# Minibinder mutations against bacterial TsaE

A leucine on a helix marks the middle of this site on TsaE, a bacterial tRNA threonylcarbamoyladenosine biosynthesis protein. Around it lie small nonpolar residues, an acidic patch and a stretch of loop. Every structure and outcome here is computed, so the effects are plausible predictions that no experiment has checked.

Target sequence: MKLKQMLFSSPEQTKNFARKVAALLKPRDIVILRGELGAGKTLFVQGLAEGLGVSDPELVRSPTFTLIHEYQGKLPLFHFDFYRLENVQEALALGLDEYFEGEGVSVIEWGNKFPTVLPERAYVIELKVISEAVREIILSPNIREKLQC

Starting binder: RRRRMSRRARRRARRWLRILRRVIEIMENEEARRLIKKYVAALEEAADDPDEFRRIKREFRAEILELARR

This is the structural model for those sequences.
Amino acid sequence: MKLKQMLFSSPEQTKNFARKVAALLKPRDIVILRGELGAGKTLFVQGLAEGLGVSDPELVRSPTFTLIHEYQGKLPLFHFDFYRLENVQEALALGLDEYFEGEGVSVIEWGNKFPTVLPERAYVIELKVISEAVREIILSPNIREKLQC
Amino acid sequence: RRRRMSRRARRRARRWLRILRRVIEIMENEEARRLIKKYVAALEEAADDPDEFRRIKREFRAEILELARR
């Protein structure tokens, strides 16, 4: 299976791509964001929110301590951050099935921290820091296919 | 006479139960594993009763959260 490498050299390019992704999202879609701290995960979520028509998408912030933020666009956007979860029990306590099987889209920063609670249908988008200005974006096959890239 | 779950709702329930069974297989915390097993069994018993299924899910979340905080 061939991975598609994309290189982005600005925050605007990251947000532009996120808007393209948002255009393909449907109810119950799940996006897992992988990447080190500072790789642009929350910036990507701002782009998703913008693409979904969320009011004031620049106000999107990582829910590191609150665990979940909810926004309303053309679909509900459920923004999770698993960074501070200490165990699978805490992840299960979030009621993930209600979000994953509901009417909105879930985006999960650090979602790979507890892979067993994630449906196989989830899209995985990895953001790698290449240099101070450059990010590499790597897509799982299922979302790469939908983007025709 | 109780209303049965729709075909779509049954598919969603099966997907969630598969995830919980996967968690059981890798769970190292014995108390948590026993709790999840208990709730998987209860959810399977309630698969044709949507109100009972939702009630059991709510109870599960409360108990697993309590366990996570000990």

The 70-residue binder has three helices. The first runs past the target's Leu92, Val117 and Thr116, the second touches Gln89 and Leu92, and the third crosses Ala93 and Gly95. Each design is made from, and compared with, the reference: the best binder so far, initially the starting one. All mutations are in the binder.

## 1. Arg8 to Lys

Changing Arg8 to Lys leaves predicted binding about the same. Neither side chain makes a steady target contact from this spot in the first helix, and the positive charge is retained. The reference stands.

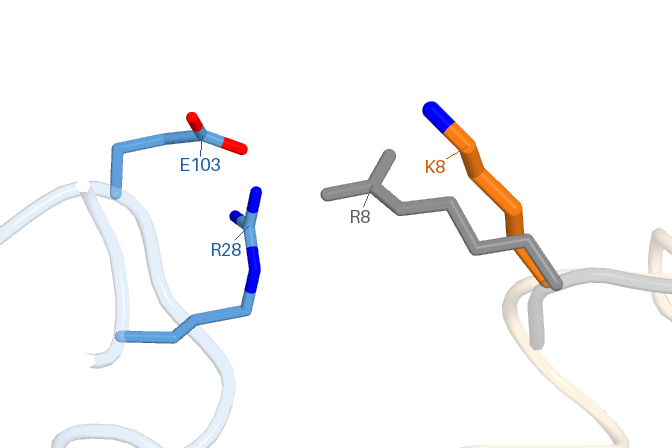
Arg8 to Lys, with the old side chain gray, the new one orange and the target's Arg28 and Glu103 blue. Dashes in these pictures mark polar contacts in a single prediction; the description keeps to bonds found in a majority of the models.

## 2. Leu20 to Ala and Arg61 to Lys

With Leu20 to Ala and Arg61 to Lys, the design is predicted to bind far worse. In the reference, Leu20 grazes the target's Leu92 and Arg61, in the third helix, rests on Gly95. The variant has no reliable placement on the target, and the two effects cannot be separated. Both mutations are dropped.

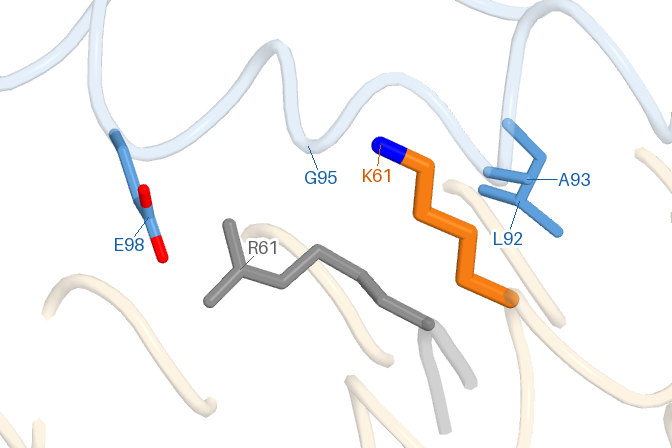
Arg61 to Lys near the target's Leu92, Ala93, Gly95 and Glu98.

## 3. Met27 to His

Met27 to His gives a poorer predicted binder. Met27, in the loop after the first helix, lies against the target's Val88 and Gln89. Histidine keeps the Val88 contact and hydrogen-bonds to Gln89, while the binder's Leu20 settles onto Leu92. A polar ring may suit the nonpolar Val88 poorly despite the new bond. Methionine stays.

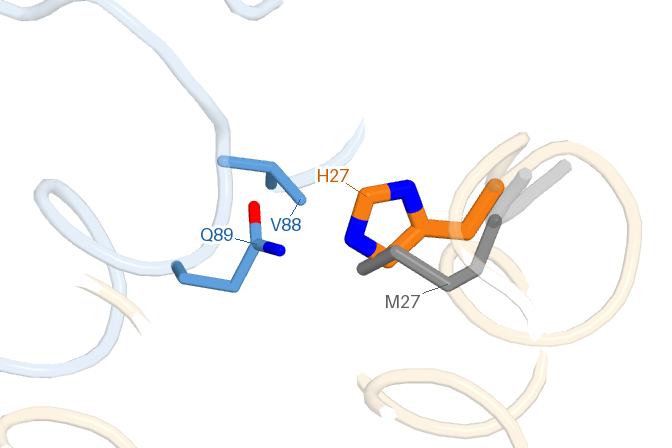
Met27 to His beside the target's Val88 and Gln89.

## 4. Met27 to Val

Met27 to Val is predicted to bind better and becomes the reference. Valine touches only the target's Val88. Elsewhere, the binder's Trp16 leaves Leu96 and its Leu20 meets Leu92. That last contact also appears with histidine, so the likelier advantage is a compact, nonpolar side chain against Val88.

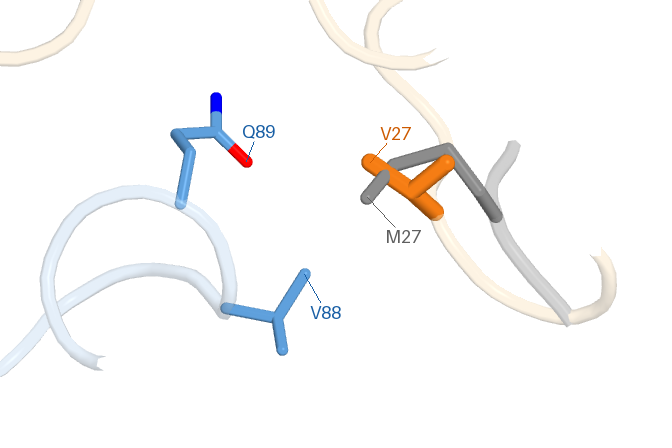
Met27 to Val beside the target's Val88 and Gln89.

## 5. Arg22 to Ile and Arg61 to Phe

Combining Arg22 to Ile with Arg61 to Phe makes a much poorer predicted binder. In the current reference, both arginines hydrogen-bond to the target's backbone: Arg22 at Thr116 and Leu118, Arg61 at Ala93 and Leu94. Neither replacement side chain can donate such bonds, which may be why no convincing complex emerges. The pair is discarded, with each mutation's share unknown.

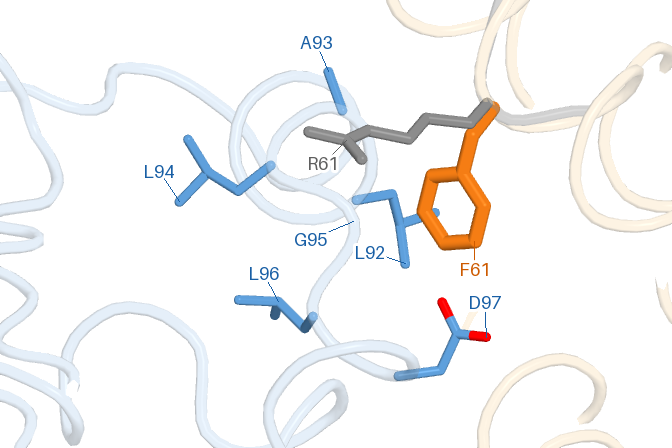
Arg61 to Phe, overlaid on the earlier design's pose, with the target's Leu92 through Asp97.

## 6. Trp16 to Met

Trp16 to Met is predicted to bind about as well as the reference, which is unchanged. Tryptophan reaches from the first helix to the target's Leu92 and Asp97, whereas methionine touches only Asp97. The large ring appears dispensable.

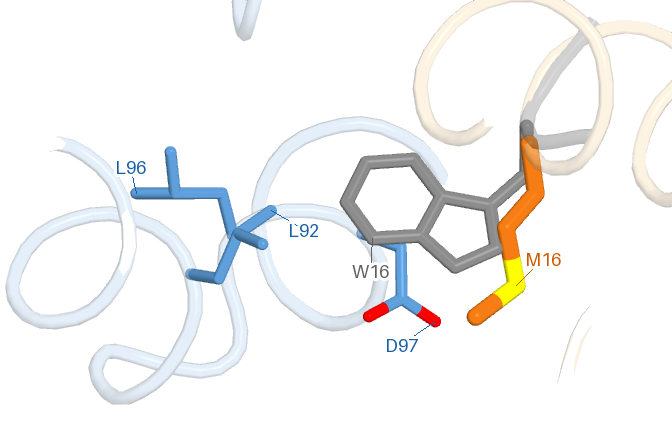
Trp16 to Met near the target's Leu92, Leu96 and Asp97.

## 7. Ile19 to Tyr and Ala32 to Asn

The design carrying Ile19 to Tyr and Ala32 to Asn is predicted to bind far worse. Ile19 sits against the target's Val117 and Pro119, and Ala32, in the second helix, against Gln89. Both replacements are larger and more polar, and either could crowd the interface. The variant's position on the target is uncertain, and neither mutation is kept.

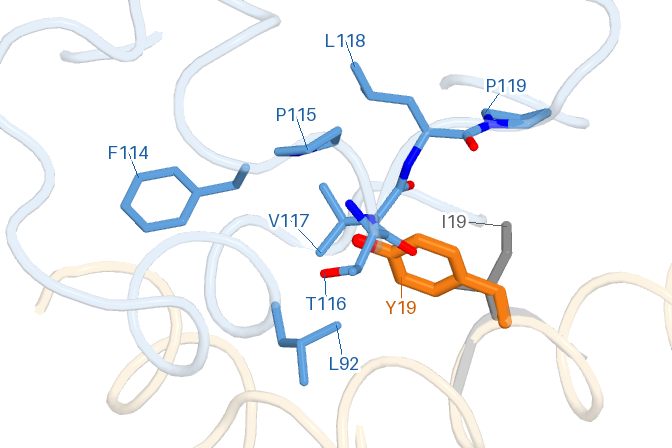
Ile19 to Tyr, overlaid on the earlier design's pose, with the target's Leu92 and Phe114 through Pro119.

## 8. Trp16 to Met and Leu17 to Ile

Trp16 to Met together with Leu17 to Ile yields a better predicted binder, and both enter the reference. Met16 again touches only the target's Asp97, and residue 17 has no steady target contact before or after. The binder's Val23, however, now reaches Leu92. Since Met16 alone is neutral, the gain seems to need Ile17, alone or in combination, perhaps through a shift in helix packing.

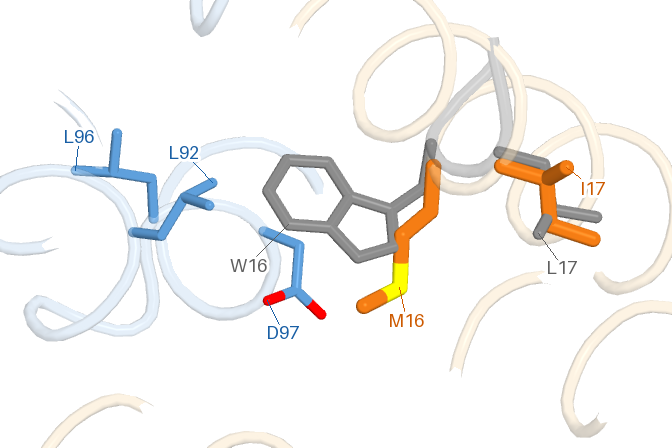
Trp16 to Met and Leu17 to Ile, with the target's Leu92, Leu96 and Asp97.

## 9. Arg61 to Asn

On its own, Arg61 to Asn is predicted to bind far worse, with no dependable bound arrangement. Arginine lies over the target's Gly95 and hydrogen-bonds to the backbone of Ala93 and Leu94. Asparagine can also donate hydrogen bonds but is probably too short to reach. Arg61 is retained.

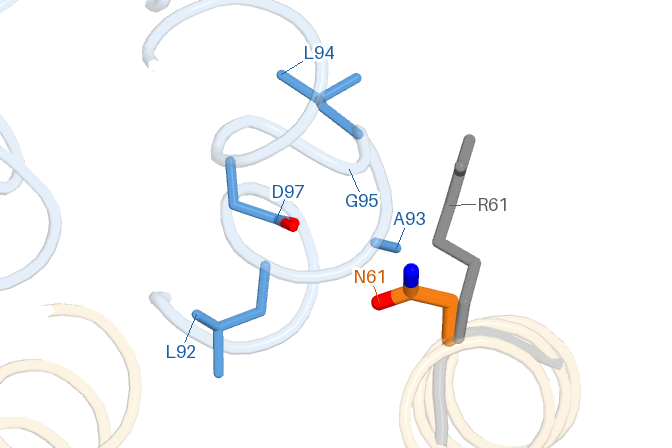
Arg61 to Asn, overlaid on the earlier design's pose, with the target's Leu92 through Gly95 and Asp97.

## 10. Ile26 to Thr

A better predicted binder comes from Ile26 to Thr, which is carried forward. At the end of the first helix, isoleucine touches the target's Val88 and Thr116. Threonine keeps only Thr116, and the binder's Val23 loses Leu92. These losses do not explain the gain, though a smaller, more polar residue may suit the edge of the site.

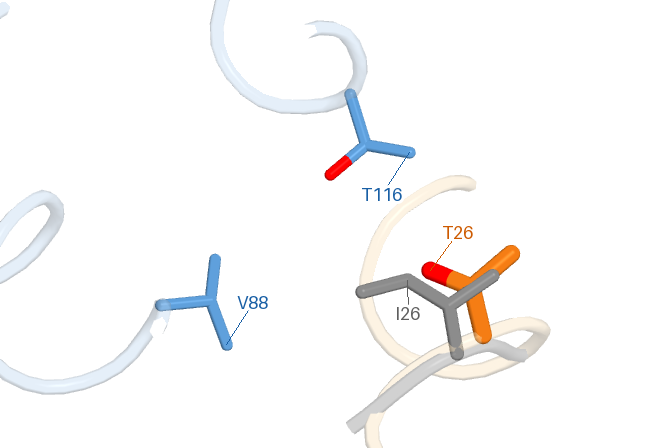
Ile26 to Thr beside the target's Val88 and Thr116.

## 11. Arg11 to Glu

Arg11 to Glu makes little difference to predicted binding. This first-helix position has no steady target contact with either residue, which probably explains why it tolerates a charge reversal. The reference keeps arginine.

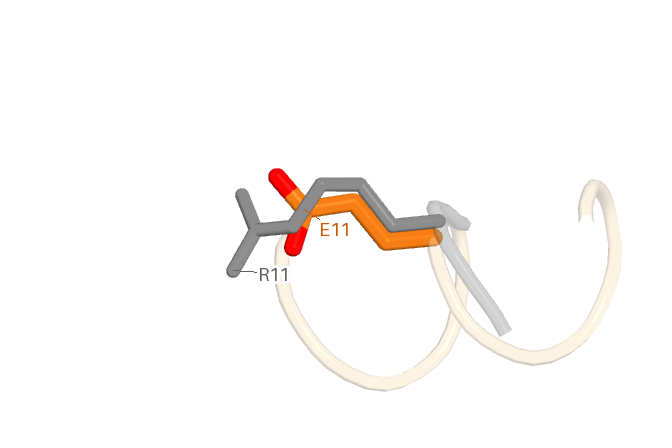
Arg11 to Glu, with no target residue near enough to draw.

## 12. Arg22 to Lys

The design with Arg22 to Lys is predicted to bind worse and is set aside. Arginine leans on the target's Thr116 and hydrogen-bonds to the backbone there and at Leu118. Lysine merely brushes Thr116, Leu118 and Glu120. Charge alone seems insufficient: arginine's broad guanidinium group can bridge backbone oxygens more readily than a single amine.

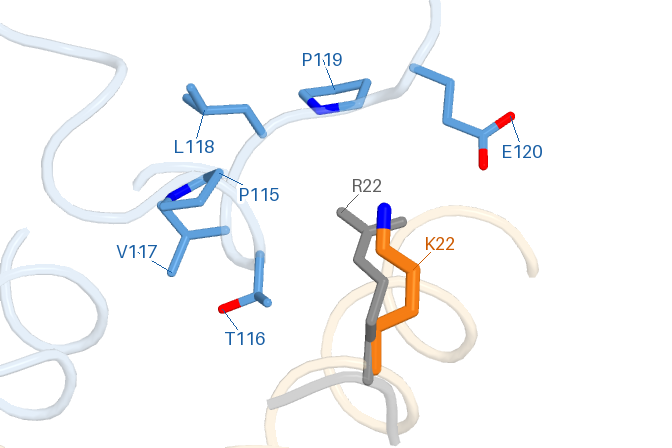
Arg22 to Lys beside the target's Pro115 through Glu120.

## 13. Ala68 to Gly

Predicted binding holds roughly level with Ala68 to Gly. Alanine, near the end of the third helix, touches the target's Gln89 and Glu90. Glycine instead hydrogen-bonds through its backbone to Asn87, while the binder's Val23 and Phe60 pick up Leu92. The gains and losses may cancel, and the reference stays.

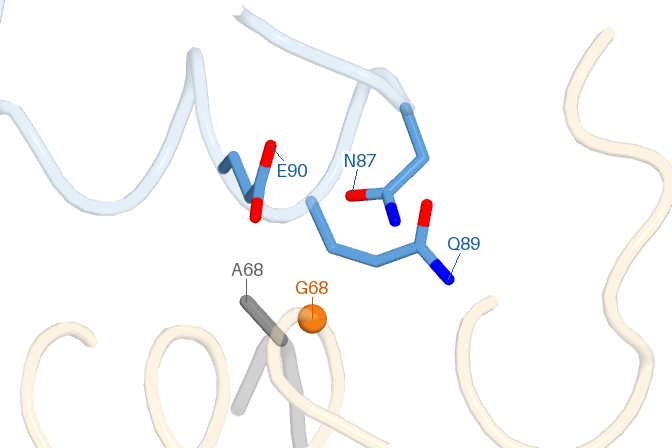
Ala68 to Gly near the target's Asn87, Gln89 and Glu90.

## 14. Arg22 to Asn

Arg22 to Asn is a poorer predicted binder and is not adopted. The short amide makes only glancing contact with the target's Thr116, and the backbone bonds to Thr116 and Leu118 disappear. The binder's Val23 gains Leu92, apparently without compensating. As with lysine, a polar substitute does not reproduce arginine's reach and shape.

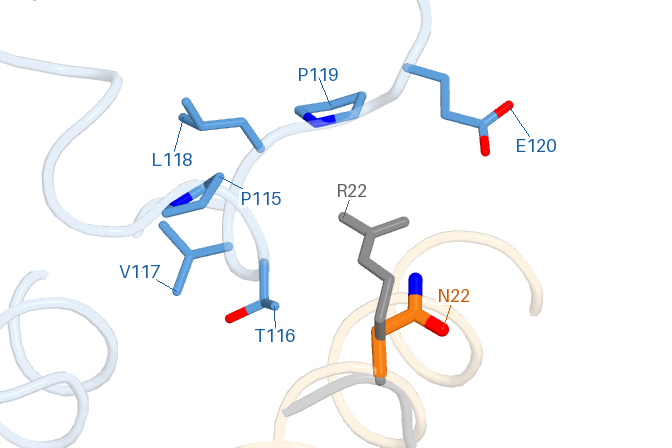
Arg22 to Asn beside the target's Pro115 through Glu120.

## 15. Arg8 to Lys and Ala47 to Met

Arg8 to Lys plus Ala47 to Met is predicted to bind much like the reference, so neither is kept. Arg8 now sits near the target's like-charged Arg28, and lysine removes that close approach with no evident benefit. Residue 47, in a loop, makes no steady target contact in either form.

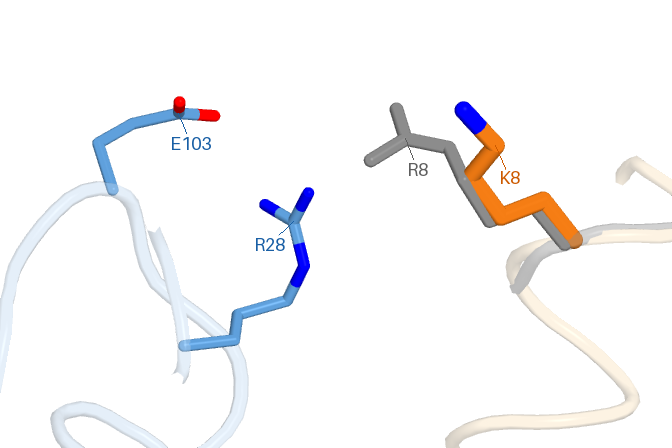
Arg8 to Lys near the target's Arg28 and Glu103.

## 16. Arg22 to Ile and Ala68 to Asn

Pairing Arg22 to Ile with Ala68 to Asn gives a far poorer predicted binder, and both are dropped. Ile22 still touches the target's Thr116 but forfeits the backbone bonds. Asn68 keeps Gln89 and Glu90 and adds a hydrogen bond to the Gln89 backbone. Elsewhere, the binder's Ile19 loses Pro119, Thr26 loses Thr116 and Ile64 loses Leu92. Earlier results make losing Arg22 a likely contributor, but Asn68 may share the cost.

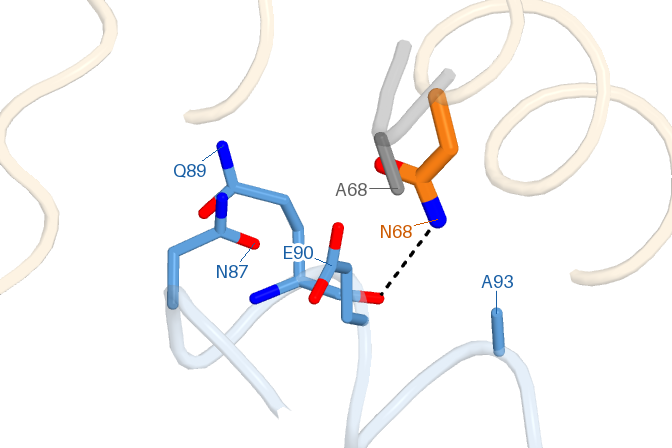
Ala68 to Asn near the target's Asn87, Gln89, Glu90 and Ala93.

## 17. Arg12 to Phe

Arg12 to Phe is predicted to bind far worse and is rejected. In the first helix, Arg12 lies against the target's Glu101. Phenylalanine touches both Glu101 and Arg28, but the binder's Arg15 loses its salt bridge to Glu101. An uncharged ring probably suits this acidic spot poorly and disturbs the neighbouring ion pair.

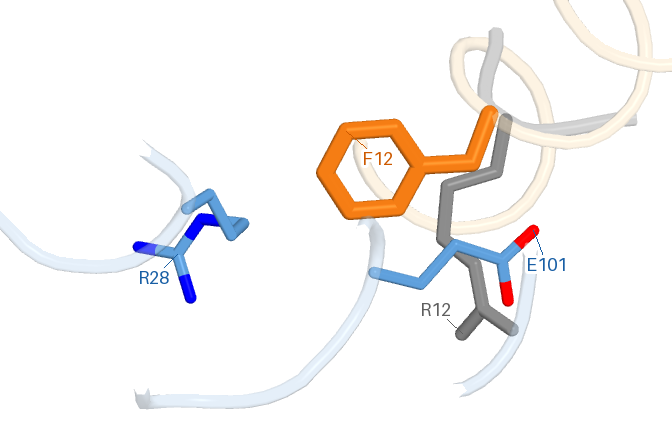
Arg12 to Phe beside the target's Arg28 and Glu101.

## What the target wants

The best design overall is design 10, carrying Trp16 to Met, Leu17 to Ile, Ile26 to Thr and Met27 to Val. It is predicted to bind far better than the starting binder, with a confidently modelled interface.

Final binder: RRRRMSRRARRRARRMIRILRRVIETVENEEARRLIKKYVAALEEAADDPDEFRRIKREFRAEILELARR

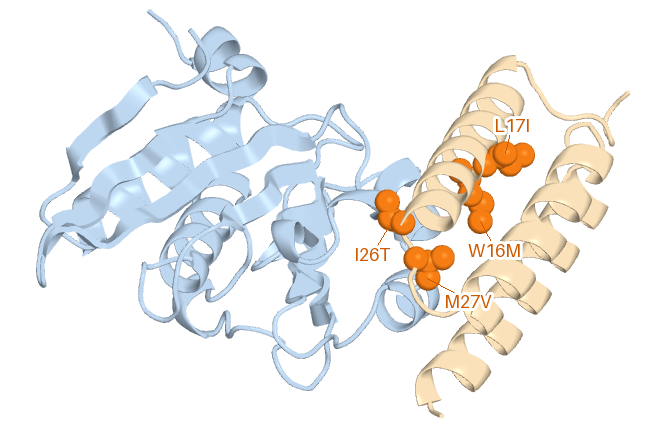
The final complex, with the target pale blue, the binder pale orange and side chains that differ from the start as orange spheres.

The predictions favor arginines that reach the target's backbone: Arg61 at Ala93 and Leu94, and Arg22 at Thr116 and Leu118. Every design replacing either is a poorer predicted binder. They also favor positive charge beside the target's Glu101, where Arg12 accompanies the Arg15 salt bridge. The binder's Lys57 pairs with Asp97 and Glu98, though it is never varied.

Between these polar contacts, the modelled interface rests on aliphatic side chains: the binder's Leu20, Ile36 and Ile64 on the target's Leu92, Ile19 on Val117 and Pro119, and Val23 on Val88. The predictions prefer compact residues at binder positions 26 and 27, threonine and valine respectively, and Met16 paired with Ile17. Positions 8, 11 and 47 tolerate the changes tried.

They argue against histidine at 27, phenylalanine at 12 and, less certainly, enlarging residues 19 and 32 together. An added hydrogen bond or contact does not by itself make a better predicted binder.